The target was a diguanylate cyclase from Verrucomicrobiota.

Target sequence: MSRRVLLIDDDRLQYRLTAQQFRTFASGDYELDWSETYDDGLRRLLTGNYAVCLLDYRLGERNGLELIREAMTQGCRVPIIFLTAETGESVDIEAMNAGALDYLVKGEITPRLLERSLRYALKLGETLEALRRLATRDQLTGLLNRREFDRILQEETERSRRFGHPFALILADIDHFKQVNDTRGHPAGDAVLREVTRRFAESVRSVDRVARIGGEEFAIVMLEADAAMARQQAERLREKIERHACALPEGDPQAVTVSLGLAVFPHDGADAAALVQAADRALYAAKAGGRNRAVGAGQS

Starting minibinder sequence: MKKFRKDFDEEFAKEIEELIDELIDFIKNTKDKDEASIAFNILESLFKFLEKHFGFSDSALKKLRKLRKQYLS

Co-folded model of the target and the binder:
């Protein structure tokens, strides 16, 4: 299986030399693509699904440091190996601080050195992606975890204040989940969590965010949503869970319901903490009112 | 860097430790400063990521940077 490598360098001779070095690798696992301009290179780096990028410092009027910084600002996760013409220590330090994983001096590059650098950059890139998933995702469900949810909520309150777009928070709890674990075992509880996850993920828009923030607790952030939209969505989620029992690894399907509380920013809270508190109070009211229902802030 | 967060599974934590050990062994056994620099850069990137996202102490980064100066001087 070939790994695609992007070279961003405005020098055709350098491309030919690099391509020749790729042909001498012990492994045939690398495919080299070439971009000769800053703008095309940046676009392909961000959209092209490359495994590694080799990035030259000199790209005409602009340089590779500008490109690294812009790429990282836009969320680039491709490992970047910076290519420099000289041993200028300040430029090399700036590249590493900007997000490059490595740098190589062009006049000292051999096929052996290049192949080794690519191998380590690939291995690190795969490791960092696995670590990012652990840092941001719930391992059982694949949803965002509590820490990433908190970060996103803070980010959305700042965005809402700046641009004036309200957003909604829905908190959900699976009713009587402890009883499912106690009577059917933890593998059954895990299956219920996965099924609720699947139904929630199918019900939200691609821009909405779904998280598991506790053992049986879920959160949904609905971008650009008012109270009516949030109420509709919460009721849709509730109904979808109630309508069909959850398939289990063994035994009869397990029927469950969910209670939901919802709040709208900025109407129901001045900041993220206040918004969560409002949604949590509404969730508590839903449980106290008999469970299997959605309650909005201010209705209790 | 010998202890990872409790929520790492044992197999994944082992893979990270093996990568670190491989890079350290390579640094110890190479005479080529350019190849050693690659390994140092990769270790630094990994340690920065662990510090930022998993709350590891920056003591490993400081030790790595000191070792690098001694090795490459």
């Amino acid at each position: 299986m070939s790994r695609r490598v992007l070279l961003i360098d405005d020098d055709r001779l350098q491309y030919r030399l690099t391509a020749q070095q790729f042909r001498t690798f012990a492994s045939g696992d690398y495919e080299l693509d070439w971009s000769e301009t800053y703008d095309d290179g940046l676009r392909r780096l961000l959209t092209g699904n490359y495994a590694v990028c080799l990035l030259d410092y000199r790209l005409g009027e602009r340089n590779g440091l500008e490109l690294i910084r812009e790429a990282m600002t836009q969320g680039c996760r491709v490992p970047i190996i910076f290519l420099t013409a000289e041993t200028g220590e300040s430029v090399d330090i700036e590249a590493m601080n900007a997000g490059a994983l490595d740098y190589l001096v062009k006049g000292e590059i051999t096929p052996r050195l290049l192949e080794r650098s690519l191998r380590y950059a690939l291995k690190l890139g795969e490791t960092l992606e696995a670590l990012r998933r652990l840092a941001t995702r719930d391992q059982l469900t694949g949803l965002l975890n509590r820490r990433e949810f908190d970060r996103i909520l803070q980010e959305e309150t700042e965005r809402s204040r700046r641009f004036g777009h309200p957003f909604a928070l829905i908190l959900a709890d699976i009713d009587h989940f402890k009883q499912v674990n106690d009577t059917r075992g933890h593998p059954a509880g895990d299956a219920v969590l996965r099924e609720v996850t699947r139904r929630f993920a199918e019900s939200v828009r691609s821009v909405d965010r779904v998280a598991r923030i506790g053992g049986e607790e879920f959160a949904i952030v609905m971008l650009e949503a008012d109270a009516a939209m949030a109420r509709q969505q919460a009721e849709r989620l509730r109904e979808k869970i109630e309508r069909h029992a959850c398939a289990l690894p063994e035994g009869d399907p397990q029927a469950v319901t969910v209670s939901l509380g919802l709040a709208v920013f900025p109407h129901d809270g001045a900041d993220a903490a206040a918004l969560v508190q409002a949604a949590d109070r509404a969730l508590y009211a839903a449980k106290a009112g008999g469970r299997n229902r959605a309650v909005g802030a201010g209705q209790s | 860097m010998k202890k990872f967060r409790k929520d790492f599974d044992e197999e994944f934590a082992k893979e990270i430790e093996e990568l670190i050990d491989e890079l350290i062994d390579f640094i110890k056994n190479t005479k080529d400063k350019d190849e050693a620099s690659i390994a140092f850069n990769i270790l630094e990137s990994l340690f920065k990521f662990l510090e930022k996202h998993f709350g590891f102490s920056d003591s490993a980064l400081k030790k790595l940077r000191k070792l690098r100066k001694q090795y490459l001087s």

All structures and binding outcomes described here were computational predictions, not measurements.

The first mutant carried Leu46Ile in helix 2 of the binder, where the original leucine rested against target Leu124. In the presence of this substitution, predicted binding appeared diminished, and the starting design remained the current lead. The mutant could not be placed reliably on the target, so its contacts were unknown. Isoleucine is as large and nonpolar as leucine but branches nearer the backbone, which suggested that shape mattered here.

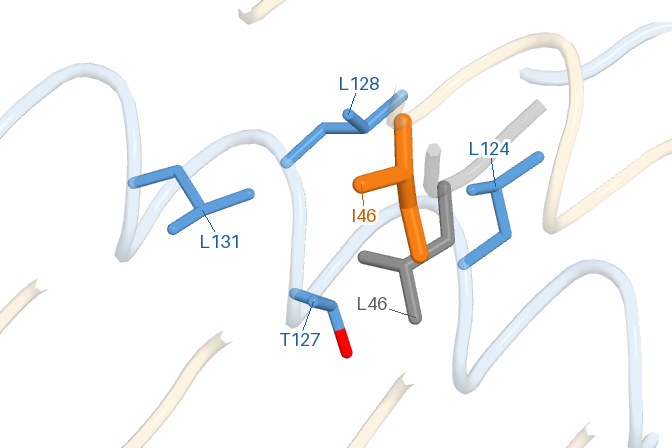
Binder substitution Leu46Ile, with the old side chain in gray, the new one in orange, and target Leu124, Thr127, Leu128 and Leu131 in blue. Dashes in these pictures mark polar contacts in a single prediction; the discussion ignores those that don't recur across predictions.

Leu46Ser replaced the same neighbor of target Leu124 with a small polar residue. With it applied, modelled binding was reduced relative to the current lead. No dependable arrangement of the complex emerged, but serine presumably offered too little nonpolar surface to stand in for leucine.

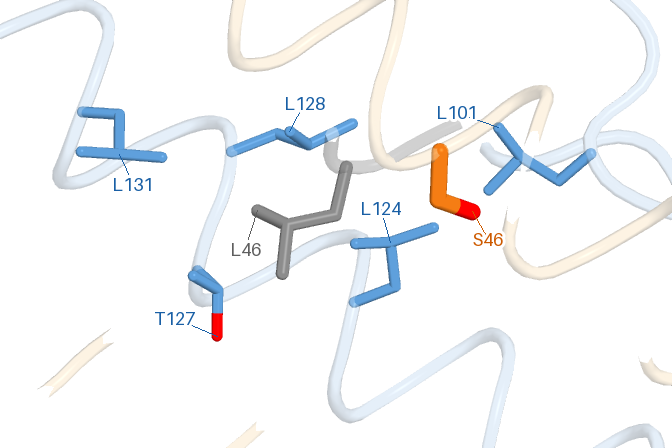
Leu46Ser superimposed on the earlier complex, with target Leu101, Leu124, Thr127, Leu128 and Leu131.

One turn along helix 2, Leu50Trp enlarged a side chain that touched target Leu131. Introducing it brought a decline in predicted binding, and the current lead was kept. The position of this mutant on the target was uncertain. One possibility was that the bulky indole ring did not fit the space that leucine had occupied.

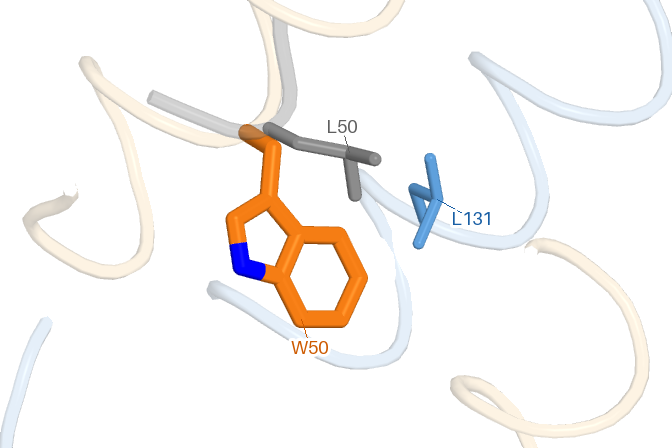
Leu50Trp beside target Leu131.

Leu46Tyr put an aromatic ring in place of the binder leucine that lay against target Leu124. The modelled interface after this substitution was plausibly less stable, and again no trustworthy contacts could be assigned. With isoleucine, serine and tyrosine all disfavored, the position seemed to prefer leucine's particular combination of size, shape and hydrophobicity.

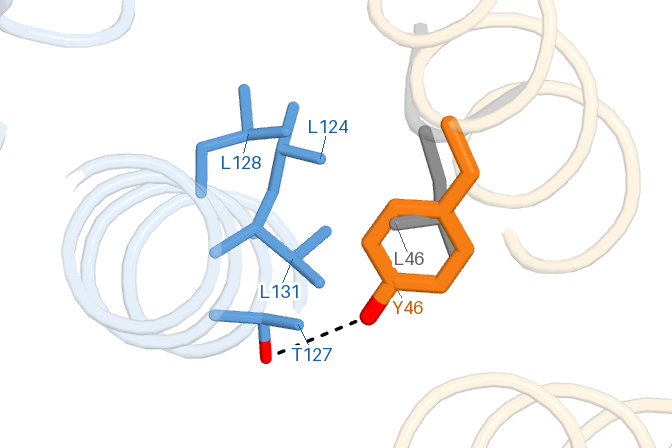
Leu46Tyr with target Leu124, Thr127, Leu128 and Leu131.

Asp34Leu altered an earlier part of helix 2, where the aspartate touched target Leu113 and lay close to the likewise negative Glu108. In its presence, predicted binding appeared enhanced, and this mutant became the current lead. The new leucine made contact with both target Glu108 and Leu113. The gain probably came from removing the repulsion between carboxylates while giving target Leu113 a nonpolar partner.

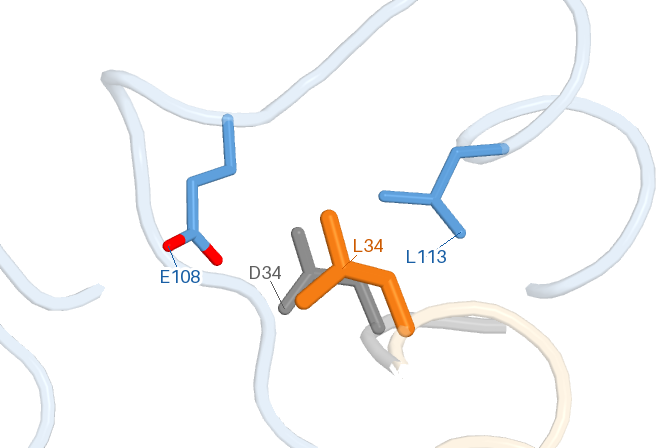
Asp34Leu with target Glu108 and Leu113.

On the Asp34Leu background, Phe54Leu removed a helix 2 ring that spanned target Leu131, Leu134 and Ala135. With this substitution applied, computed binding was reduced, so the phenylalanine stayed. Leucine reached only target Ala135. Although still hydrophobic, it apparently lacked the breadth and reach needed to cover the neighboring target leucines.

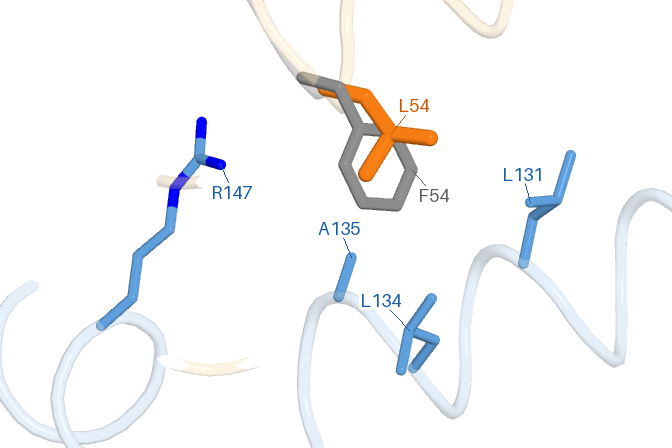
Phe54Leu with target Leu131, Leu134, Ala135 and Arg147.

Phe4Leu made the same chemical exchange in the binder's N-terminal loop, at a residue with no persistent target contact. Introducing it produced essentially no shift in predicted binding, and it was not carried forward. The leucine did not engage the target either. Losing a ring probably mattered little where that ring had covered no target surface.

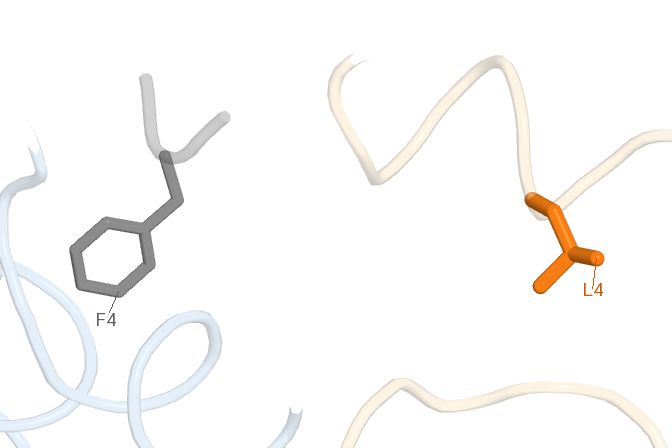
Phe4Leu with the earlier binder superimposed on the mutant, and no target residue near enough to be drawn.

Lys3Trp changed the adjacent loop residue, which also made no lasting contact with the target. The interface after this substitution was predicted to be far less stable, and the current lead stood. No reliable bound arrangement was obtained, and the contacts of the original lysine did not explain so large a loss.

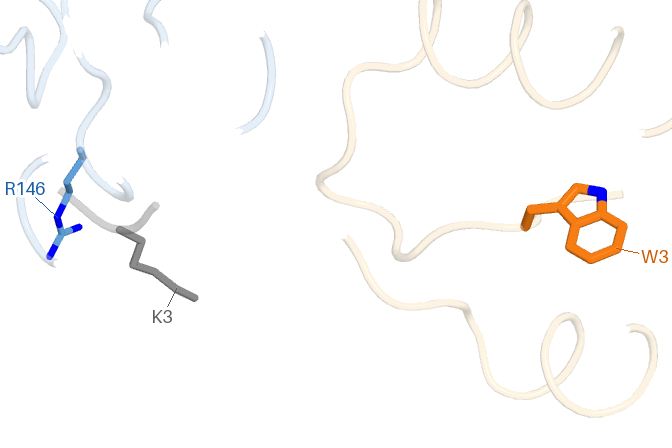
Lys3Trp superimposed on the earlier complex, with target Arg146.

Leu34His replaced the recently acquired leucine, which sat against target Glu108 and Leu113. In the presence of histidine, modelled binding appeared diminished, and leucine was retained. His34 held no consistent contact with the target. Elsewhere, binder Glu35 lost its packing against target Arg116, as did binder Leu46 against target Leu124. Since both aspartate and histidine fared worse than leucine, this site seemed to reward nonpolar packing beyond the mere absence of a negative charge.

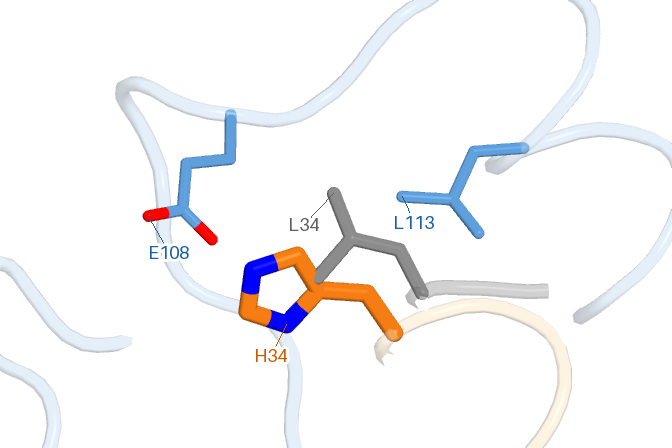
Leu34His with target Glu108 and Leu113.

In helix 1 of the binder, Leu23Lys placed a positive charge where leucine had leaned on target Tyr120. With it applied, predicted binding was greatly reduced. The mutant had no well-defined position on the target, so any explanation was tentative. Burying a charged amine at a formerly hydrophobic contact would be costly, and might also have disturbed the binder's own fold.

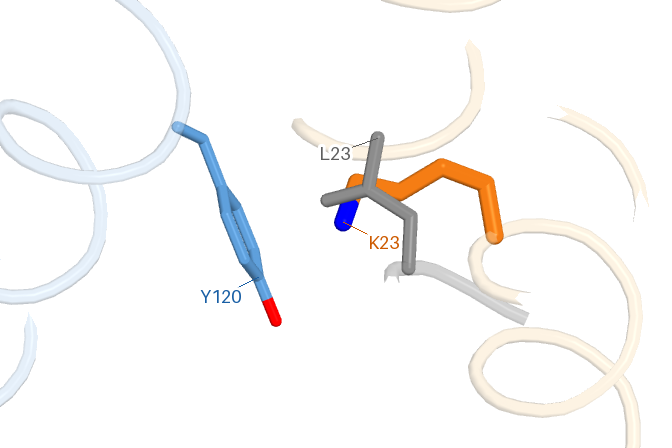
Leu23Lys beside target Tyr120.

Leu19Phe enlarged another helix 1 residue, which touched target Lys123 and Thr127. Introducing it gave an improvement in predicted binding, and the mutant, bearing Leu19Phe together with Asp34Leu, became the current lead. Phe19 kept the contact with target Lys123 and met Leu124 in place of Thr127. The broad ring likely suited the nonpolar surface formed by that leucine and the aliphatic part of the lysine.

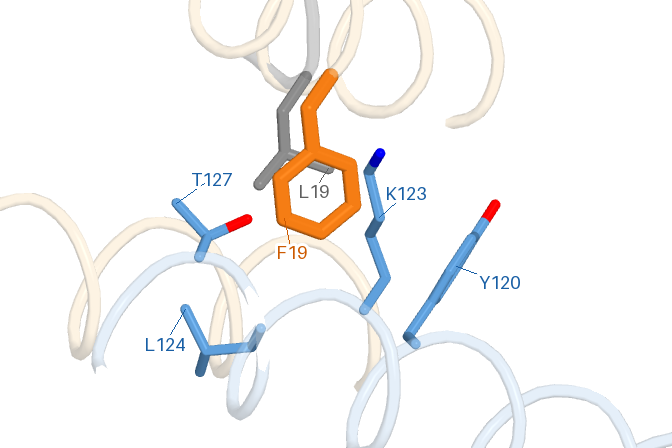
Leu19Phe with target Tyr120, Lys123, Leu124 and Thr127.

One turn earlier in helix 1, Ile16Trp enlarged a side chain that rested on target Leu131. The computed interface after this substitution was much less stable than that of the current lead. Tryptophan only grazed target Thr127 and no longer met Leu131. Binder Phe12 also lost its contact with target Leu134, and binder Leu50 with target Leu131. The indole was probably too large for this cluster and pushed its neighbors out of place.

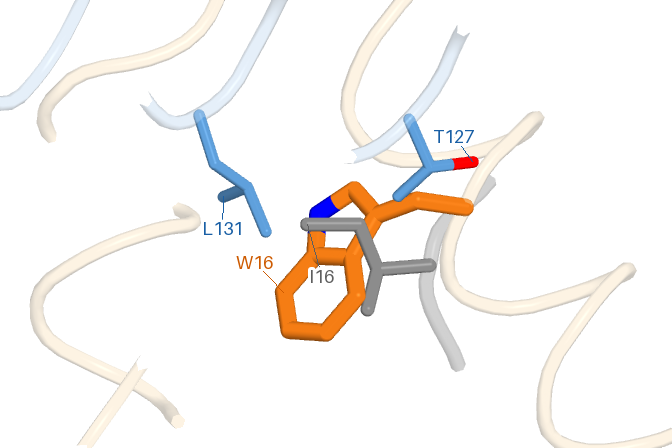
Ile16Trp with target Thr127 and Leu131.

Leu23Val shortened the helix 1 side chain that adjoined target Tyr120. In its presence, predicted binding appeared largely unaffected, and the current lead kept its leucine. Valine still reached target Tyr120, although binder Glu35 ceased to pack against target Arg116. Set beside the lysine result, this suggested that nonpolar character mattered more than exact size at position 23.

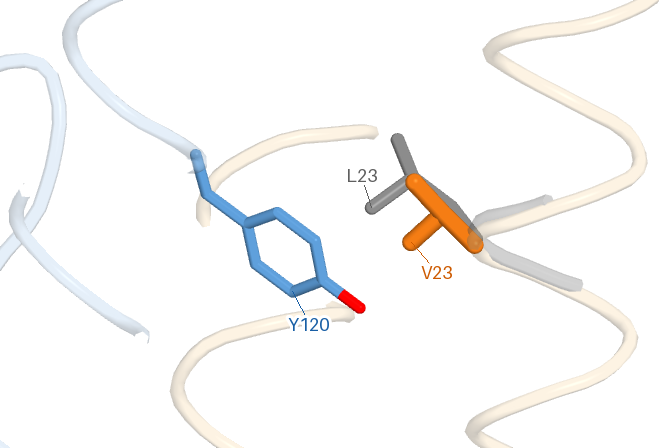
Leu23Val beside target Tyr120.

Ile38Thr brought a hydroxyl group into helix 2, where isoleucine contacted target Leu104, Leu113 and Ser117 in the current lead. With this substitution applied, modelled binding was enhanced, and the mutant became the current lead, retaining Leu19Phe and Asp34Leu. Thr38 formed a hydrogen bond to target Asp102 and lay against Asp102, Ser117 and Tyr120. Threonine keeps isoleucine's branching near the backbone while offering a donor to the carboxylate, which presumably outweighed the lost contacts with the target leucines.

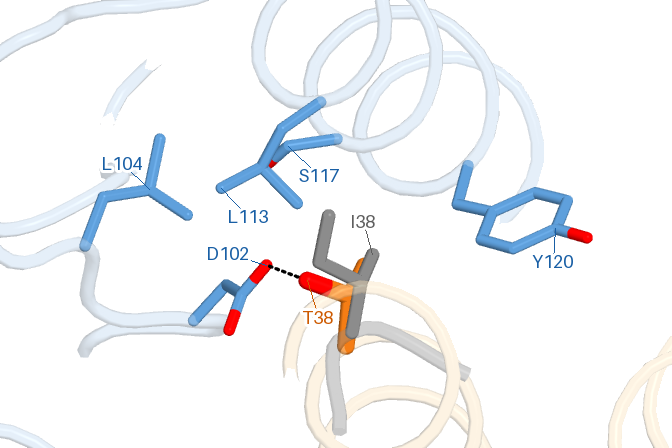
Ile38Thr with target Asp102, Leu104, Leu113, Ser117 and Tyr120.

Ile42Phe changed a helix 2 residue seated among target Leu101, Tyr120 and Leu124. Introducing it led to a decline in predicted binding, and it was not retained. Phenylalanine kept those partners and also reached target Asp102, Ser117 and Ala121. However, binder Leu34 lost its packing against target Leu113, and binder Glu35 against target Arg112 and Arg116. The larger ring may have acted as a wedge, gaining contacts locally while lifting the earlier part of helix 2 from the target.

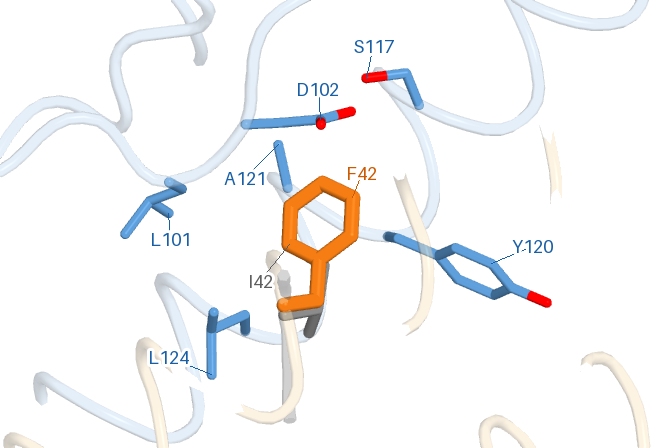
Ile42Phe with target Leu101, Asp102, Ser117, Tyr120, Ala121 and Leu124.

The best design overall combined Leu19Phe, Asp34Leu and Ile38Thr. It was predicted to bind far better than the starting design, and its interface was modelled with confidence.

Final minibinder sequence: MKKFRKDFDEEFAKEIEEFIDELIDFIKNTKDKLEASTAFNILESLFKFLEKHFGFSDSALKKLRKLRKQYLS

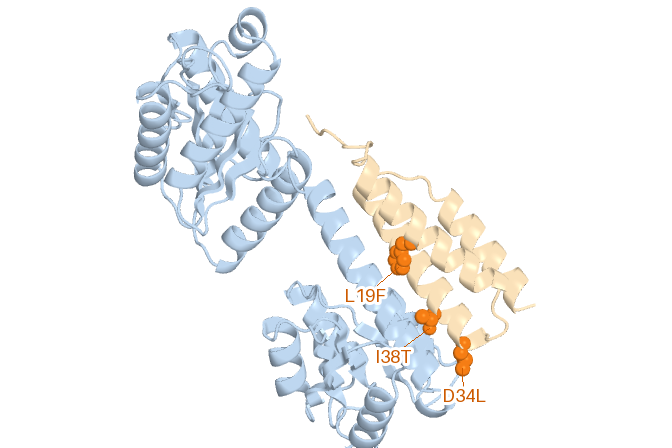
The whole final complex, with the target in pale blue, the binder in pale orange, and the side chains introduced by Leu19Phe, Asp34Leu and Ile38Thr as orange spheres.

Taken together, the predictions favored a binder that laid closely fitted nonpolar side chains along the target's helical surface from Tyr120 to Ala135. Binder Phe8, Phe12, Ile16, Phe49, Leu50 and Phe54 surrounded target Leu131, while binder Phe19, Leu23, Ile42 and Leu46 covered the stretch around target Tyr120 and Leu124. Phenylalanine was preferred to leucine at binder positions 19 and 54, leucine was the best residue tried at 46 and 50, and either leucine or valine served at 23.

At the more polar end of the site, the predictions favored a nonpolar residue at binder position 34, beside target Glu108 and Leu113, and a small hydrogen-bond donor at 38, facing target Asp102. The final model also contained polar contacts from positions that were never varied. Binder Asn41 hydrogen-bonded to target Asp102, binder Glu22 formed a salt bridge with target Arg119, and binder Glu35 paired with target Arg112 and Arg116. Backbone hydrogen bonds joined binder Lys52 and His53 to target Arg147.

The features to avoid in the binder, according to the predictions, were aspartate or histidine at 34, lysine at 23, and tryptophan at 3, the last for no evident reason. Large aromatic residues at 16, 42, 46 and 50 were also disfavored, and added bulk seemed to help only where it left the neighboring contacts intact.